# Side-chain swaps in a minibinder against a pyridoxamine 5'-phosphate oxidase domain protein

The target was a pyridoxamine 5'-phosphate oxidase N-terminal domain-containing protein from the TACK group.

Target sequence: MGDKLEQFSKQKYINLETYKRDNTPIKTPVWFVIDNDLIYIITRESTGKVKRLKNNQNVRIVPCSFKGEIKSEWVNGKAEKITGSESDRVIKIRKKKYGFAARLSGLFTSQKGNLVVYSIDLTN

Starting binder sequence: MSEDELIKLIRKVLKKYSNSSKEIVEKKLTELFKSKKAKVSKDDFDFLVNSFFLYKKGKFKFPEN

The two are predicted to dock like this:
């Protein structure tokens, strides 16, 4: 666990692979945070990745560039929706990590809806 | 100046130079930030420019975080 997590330290982006019902992989660069040896992503409830995660919680992640260029080896994981105080804490960590960039992203997104948090437990 | 005010100014620059090259957009954003004494990190600046040009192409699928 610690060795697999090490490749994500000091990284800004991960490529998140989720799956359609027909198992077609969809890769999207996402922001993430590390807390208590777990990786968390924060996204909007009405996105395609949330729809896919409701059907299939298995994921793969890897550090990547802004445009999705892979920097390391893919790692398997299992995503779990997080609510309550853990979710609130993670959202605060994300705000600290990305700060002004999170504000800038609003220039280019039309998506609305509640934020949802997923933990990703790395499996191999 | 507030971040909301800076965001509004950034939007105006992006709109005005929407058909310009990446280099021209970068120059105009740099001029804006210097004139307003806005502290914008290199990472945030690069994020802004890259996102804009992906957005113009309809390819911006950024994390919506």
């Amino acid at each position: 666990m610690g060795d697999k997590l090490e490749q994500f330290s000091k990284q800004k982006y991960i490529n998140l692979e989720t799956y359609k019902r027909d198992n077609t992989p969809i890769k999207t660069p996402v922001w993430f945070v590390i807390d208590n040896d777990l990786i968390y992503i924060i996204t909007r409830e009405s996105t395609g990745k949330v729809k896919r995660l409701k059907n299939n919680q298995n994921v793969r992640i890897v550090p990547c560039s802004f445009k999705g260029e892979i920097k390391s080896e893919w790692v398997n994981g299992k995503a779990e929706k997080i609510t309550g105080s853990e979710s609130d804490r993670v959202i605060k960590i994300r705000k600290k990590k990305y700060g002004f960039a999170a504000r800038l992203s609003g220039l280019f997104t039309s998506q609305k809806g509640n934020l949802v948090v997923y933990s990703i437990d790395l499996t191999n | 100046m507030s971040e909301d005010e800076l965001i509004k100014l950034i939007r105006k620059v992006l709109k005005k130079y929407s058909n310009s090259s990446k280099e021209i957009v970068e120059k105009k954003l740099t001029e804006l930030f210097k004139s307003k004494k806005a502290k914008v990190s290199k990472d945030d600046f690069d994020f802004l420019v890259n996102s804009f040009f992906l957005y113009k192409k309809g390819k911006f699928k950024f994390p919506e975080n």

Every complex described here was modeled, and every binding outcome was predicted from those models rather than measured.

## Trial 1: Phe47 to Val and Ser51 to Tyr

Swapping Phe47 to Val and Ser51 to Tyr was predicted to weaken binding relative to the parent, the best design so far, which here was the starting binder. In the binder's third helix, Phe47 had rested against target Trp31, Phe66, Ala101, Leu104 and Ser105, and Ser51 against target Phe108. The variant could not be placed reliably, leaving its contacts unknown. Either lost packing at 47 or crowding at 51 could have been responsible.

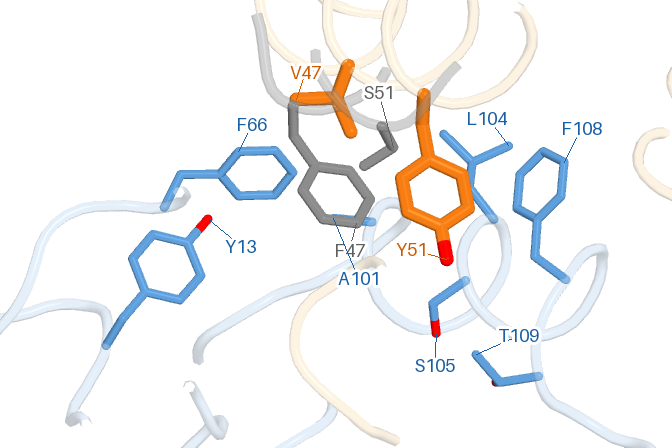
Phe47 to Val and Ser51 to Tyr near target Phe66, Leu104 and Phe108, with old side chains gray, new ones orange and target residues blue. Here and below, any dashes link polar atoms that lie close in one sampled model; the text follows the consensus of the predictions, so the two can differ.

## Trial 2: Asn50 to Tyr and Asn65 to Met

With Asn50 changed to Tyr and Asn65 to Met, computed binding stayed about level. Tyr50, in the third helix, still met target Phe66 and also reached Lys67. The binder's last residue, which had grazed target Thr43, now lay against Trp31 and Arg94. These added contacts brought no evident benefit, and the parent was retained.

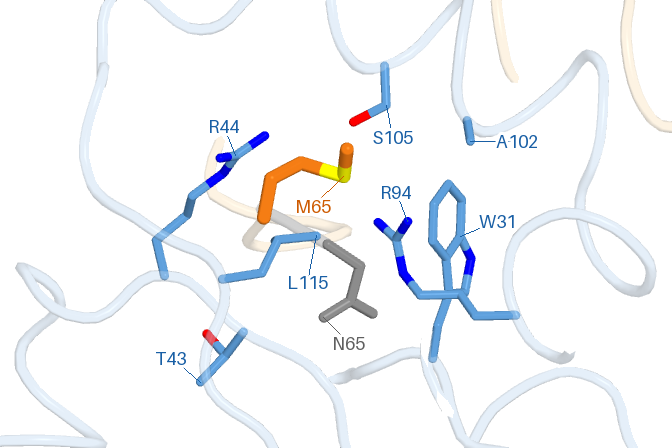
Asn65 to Met, with target Trp31, Thr43 and Arg94.

## Trial 3: Phe47 to His

Computed binding went down when Phe47 alone was swapped to His, so the parent stood. The model gave no trustworthy placement for the variant. Histidine is aromatic but smaller and more polar than phenylalanine, and probably suited the greasy surface around target Trp31, Phe66 and Leu104 less well.

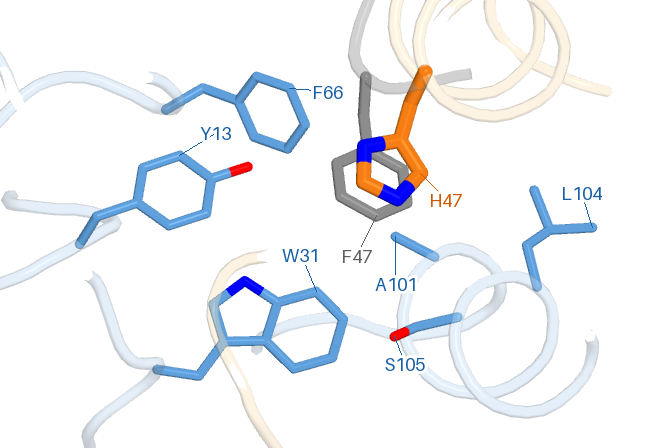
Phe47 to His among target Trp31, Phe66, Ala101 and Leu104.

## Trial 4: Asp43 to Glu and Lys61 to His

Together, Asp43 to Glu and Lys61 to His were predicted to strengthen binding, and both entered the parent. In the third helix, Glu43 preserved the salt bridge that aspartate had made with target Lys12. In the binder's tail, Lys61 had lacked a steady partner, whereas His61 brushed target Thr28, Pro29 and Lys49. The longer acid or the new tail contacts may have helped, but the trial did not separate them.

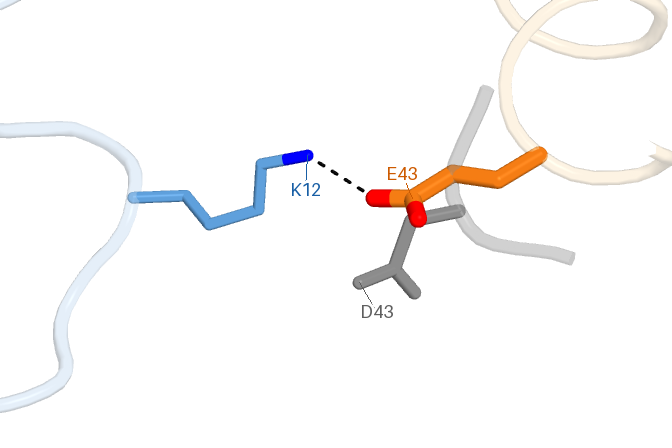
Asp43 to Glu beside target Lys12.

## Trial 5: Ile7 to Gln and Ser51 to Thr

The swaps Ile7 to Gln and Ser51 to Thr sent computed binding sharply down and were dropped. Ile7, in the first helix, had nestled among target Phe100, Arg103, Leu104 and Leu107, while binder Ser51 touched target Phe108. No dependable arrangement emerged for the variant. A polar amide plausibly fitted that largely hydrophobic patch poorly, although threonine's branch could also have disturbed the third helix.

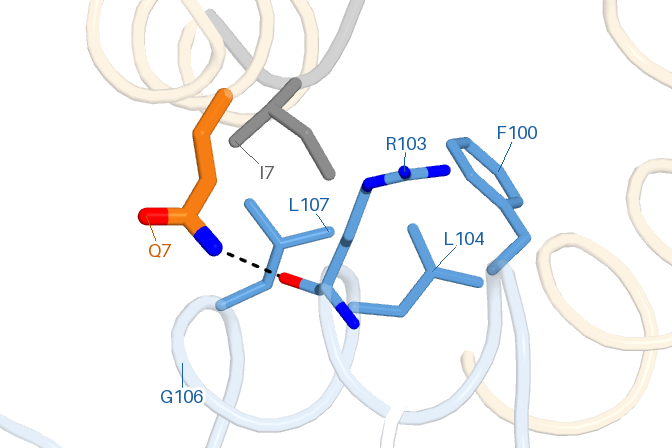
Ile7 to Gln, with target Phe100, Arg103, Leu104 and Leu107.

## Trial 6: Arg11 to Met and Phe47 to Val

Changing Arg11 to Met and Phe47 to Val was predicted to weaken binding greatly, and neither swap was kept. Met11, in the first helix, leaned on target Leu107 as arginine had. Val47 retained target Phe66, Ala101 and Ser105 but fell short of Trp31 and Leu104. Binder Ile7 also lost target Leu104. The missing ring was the likelier cause, though an effect of Met11 could not be excluded.

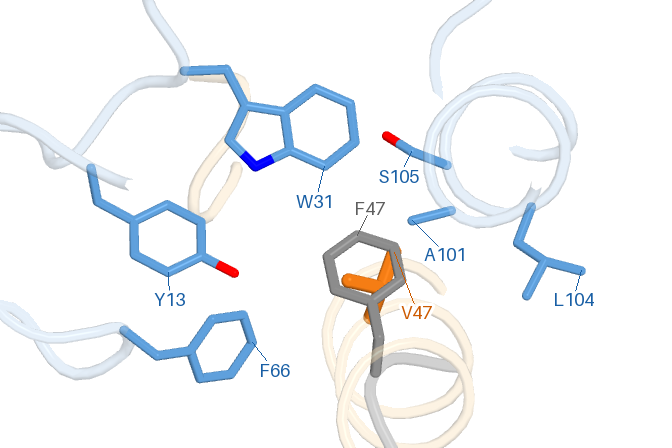
Phe47 to Val, with target Trp31, Phe66, Leu104 and Ser105.

## Trial 7: Tyr55 to Phe

Computed binding went up with Tyr55 to Phe, and this variant became the parent. Tyr55, in the third helix, had touched target Phe108, but Phe55 had no consistent partner. The binder shifted: its Ile10 gained target Phe100 and Leu104, its Val40 gained Phe100, and its Phe47 lost Ala101, Leu104 and Ser105. Removing the hydroxyl may have allowed a better overall seating, but the contacts did not clearly explain the gain.

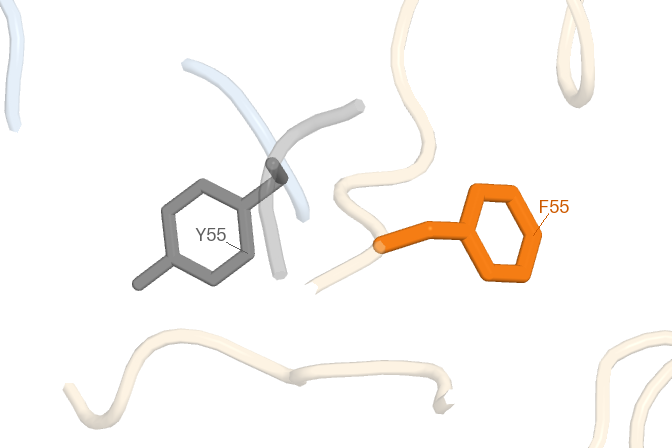
Tyr55 to Phe, with the old binder superimposed on the new pose.

## Trial 8: Phe62 to Asp and Glu64 to Gly

The tail swaps Phe62 to Asp and Glu64 to Gly were predicted to strengthen binding, and both were carried forward. Phe62 had lain on target Leu107 and Phe108, whereas Asp62 hydrogen-bonded to target Ser105 and Thr109. Glu64 had made no lasting contact, but the Gly64 backbone formed a hydrogen bond with target Arg94. The binder shifted again, returning its Phe47 to target Ala101 and Leu104 and drawing its Ile10 away.

Aspartate readily accepts hydrogen bonds from hydroxyl groups, and glycine permits unusual backbone bends. Together they may have helped the tail settle against polar partners.

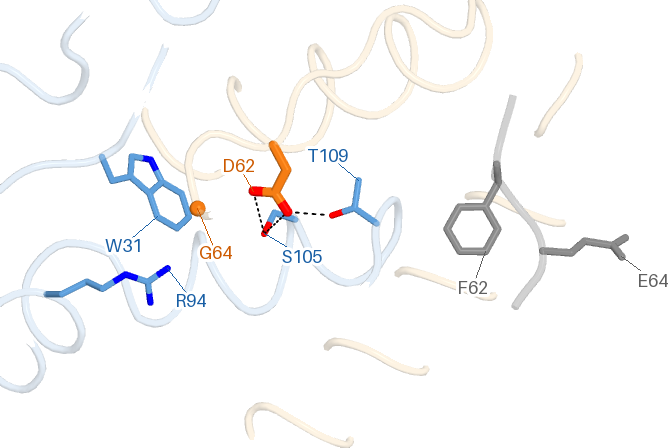
Phe62 to Asp and Glu64 to Gly near target Arg94, Ser105 and Thr109, with the old binder superimposed on the new pose.

## Trial 9: Asn50 to Leu and Phe52 to Ile

Swapping Asn50 to Leu and Phe52 to Ile left computed binding essentially unchanged, and the parent remained. Leu50 kept target Phe66 and added Lys67, while Ile52 took over the ring's contact with target Phe108. Both third-helix positions appeared to tolerate these aliphatic side chains.

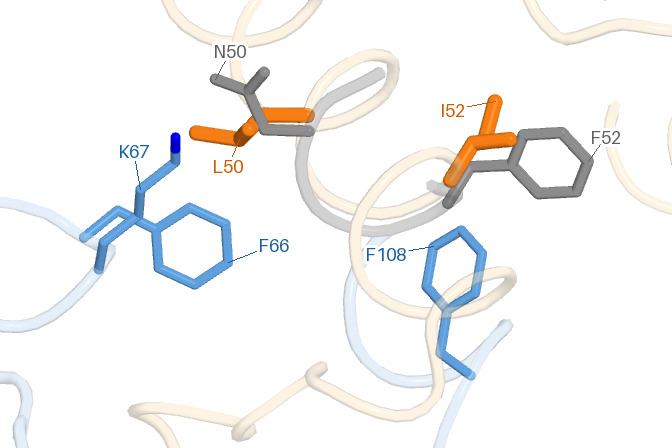
Asn50 to Leu and Phe52 to Ile, with target Phe66, Lys67 and Phe108.

## Trial 10: Asn65 to Thr

Asn65 to Thr was predicted to weaken binding and was not adopted. The terminal asparagine had touched target Arg44 and Lys112 and hydrogen-bonded to the backbone of Ser110 and Lys112. Of these partners, threonine kept only Arg44, though the residue's own backbone bonds to target Thr43 and Lys49 survived. Its shorter side chain probably could not replace the amide against this target loop.

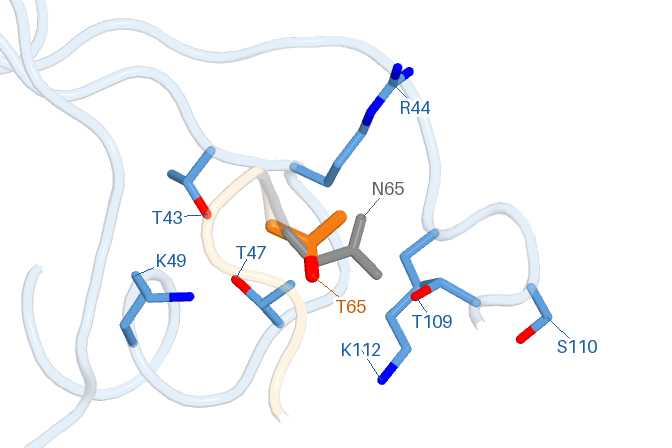
Asn65 to Thr among target Thr43, Arg44, Ser110 and Lys112.

## Trial 11: Glu3 to Trp and Asn50 to Ile

Computed binding held steady after Glu3 to Trp and Asn50 to Ile, so neither was retained. In the first helix, Trp3 extended glutamate's contact with target Phe100 to Gly99 and Arg103. Ile50 met target Phe66 as asparagine had. Covering more surface did not by itself improve the prediction.

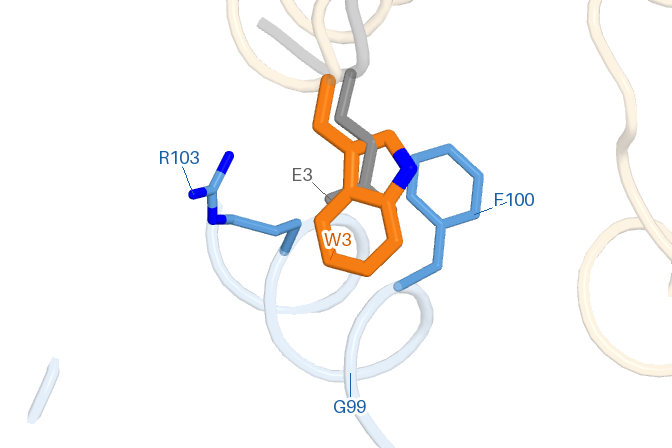
Glu3 to Trp beside target Gly99, Phe100 and Arg103.

## Trial 12: Asn50 to Arg

With Asn50 swapped to Arg, computed binding went down, leaving the parent in place. Arg50 only skimmed target Phe66, where asparagine had rested, and binder Asn65 lost its hold on target Lys112. Since uncharged replacements had been tolerated, the positive charge may have been unwelcome near target Lys67.

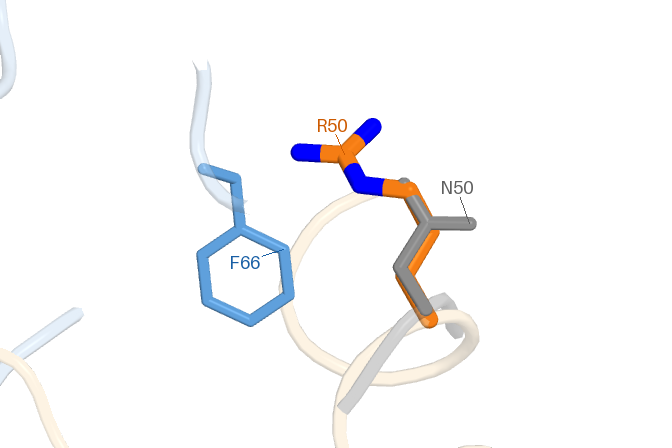
Asn50 to Arg beside target Phe66.

## Trial 13: Phe47 to Gln and Ser51 to Leu

A large fall in computed binding followed Phe47 to Gln and Ser51 to Leu, and both were discarded. Gln47 stayed against target Ala101 and hydrogen-bonded to its backbone, but gave up Phe66, Leu104 and Ser105. Leu51 kept target Phe108 and added Phe66. The new contacts apparently could not replace the ring, although extra bulk at 51 may also have hurt.

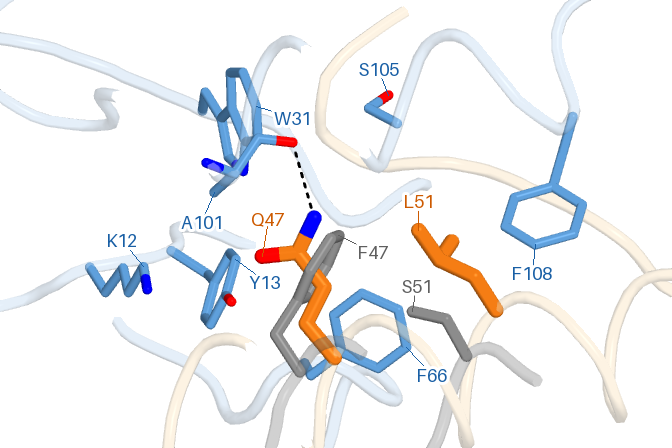
Phe47 to Gln and Ser51 to Leu, with target Phe66, Ala101 and Phe108.

## Trial 14: Leu48 to Ile

The single swap Leu48 to Ile was predicted to weaken binding severely, and the parent was kept. From the third helix, leucine had spanned target Leu104 and Phe108, whereas isoleucine reached only Leu104. Binder Ile7 also lost target Leu104. Leucine and isoleucine are isomers, so shape seemed decisive: branching nearer the backbone probably spoiled the fit.

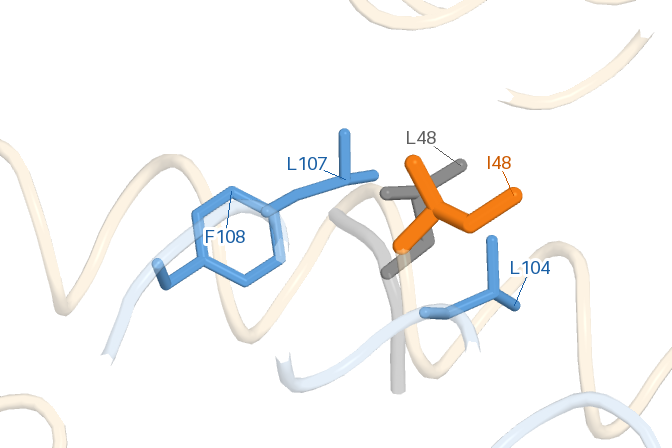
Leu48 to Ile, with target Leu104, Leu107 and Phe108.

## Trial 15: Leu48 to Val and Asp62 to Asn

Computed binding dropped steeply with Leu48 to Val and Asp62 to Asn, and neither went forward. Val48 held target Leu104 but lost Phe108. Asn62 lacked aspartate's hydrogen bonds to target Ser105 and Thr109, merely grazing Ser105 and Phe108. Both losses could have contributed.

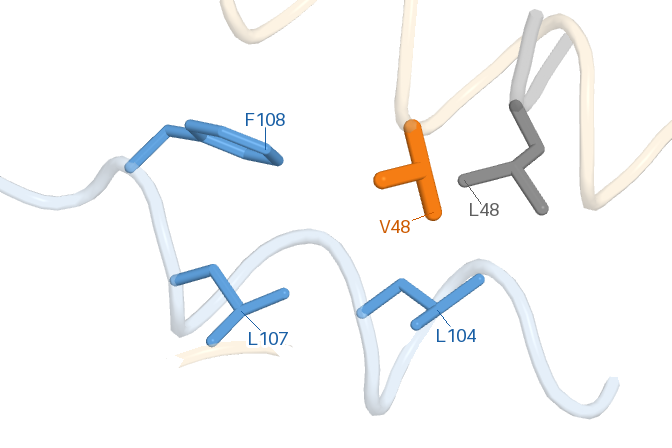
Leu48 to Val, with target Leu104, Leu107 and Phe108.

## Trial 16: Asp4 to Gln and Leu48 to Val

Pairing Asp4 to Gln with Leu48 to Val was predicted to weaken binding greatly, so the parent stood. In the first helix, Asp4's salt bridge to target Arg103 gave way to a glancing contact. Val48 again missed target Phe108. That loss recurred in every Leu48 variant, suggesting a shared cause, while the salt bridge's own contribution remained unresolved.

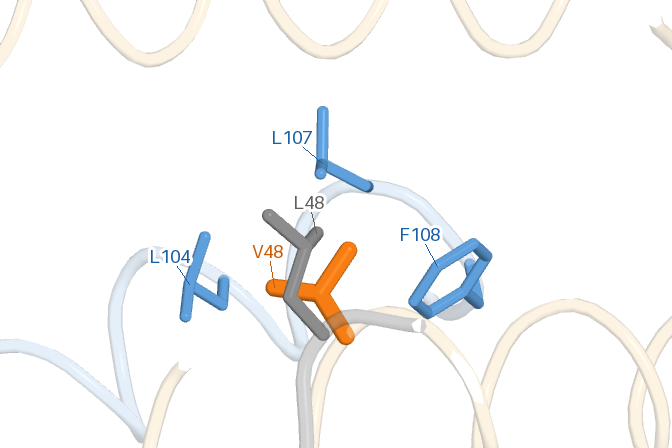
Leu48 to Val near target Leu104, Leu107 and Phe108.

## The resulting design

The best design came from trial 8 and carried Asp43 to Glu, Tyr55 to Phe, Lys61 to His, Phe62 to Asp and Glu64 to Gly. Its predicted binding was far stronger than the starting binder's, and its interface was modeled with confidence.

Final sequence: MSEDELIKLIRKVLKKYSNSSKEIVEKKLTELFKSKKAKVSKEDFDFLVNSFFLFKKGKFHDPGN

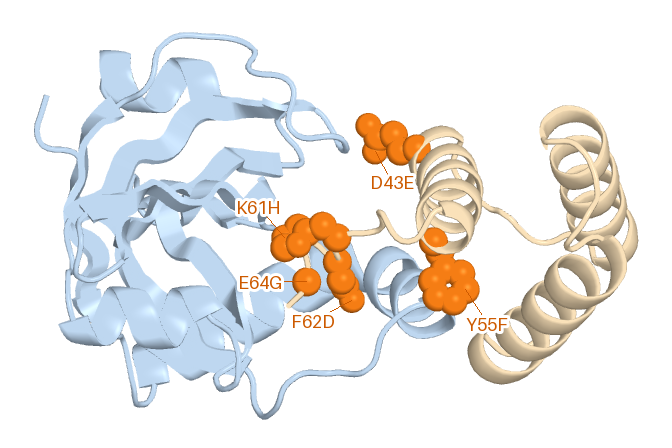
The final complex, with the target pale blue, the binder pale orange and side chains that differ from the start as orange spheres.

## What this target wants from a binder

The predictions favored closely fitted hydrophobic side chains against target Phe66 and the helix bearing Phe100, Leu104, Leu107 and Phe108. Single swaps supported phenylalanine at binder position 47 and leucine at 48. The evidence for isoleucine at 7 and a small serine at 51 came only from paired swaps. Phenylalanine was preferred to tyrosine at 55, where it finally lay against target Phe108.

Around this core, the favored binder had acids at 4 and 43, paired with target Arg103 and Lys12, respectively. Its tail supplied hydrogen bonds: His61 to the backbone of target Pro29, the Pro63 backbone to that of Trp31, Asp62 to Ser105 and Thr109, Gly64 to Arg94, and Asn65 to the backbone of Ser110 and Lys112.

The predictions disfavored smaller or polar residues at binder position 47, beta-branched residues at 48, arginine at 50 and threonine at 65. Hydrophobic replacements at 3, 50 and 52 were tolerated in the pairs tried but offered no computed gain.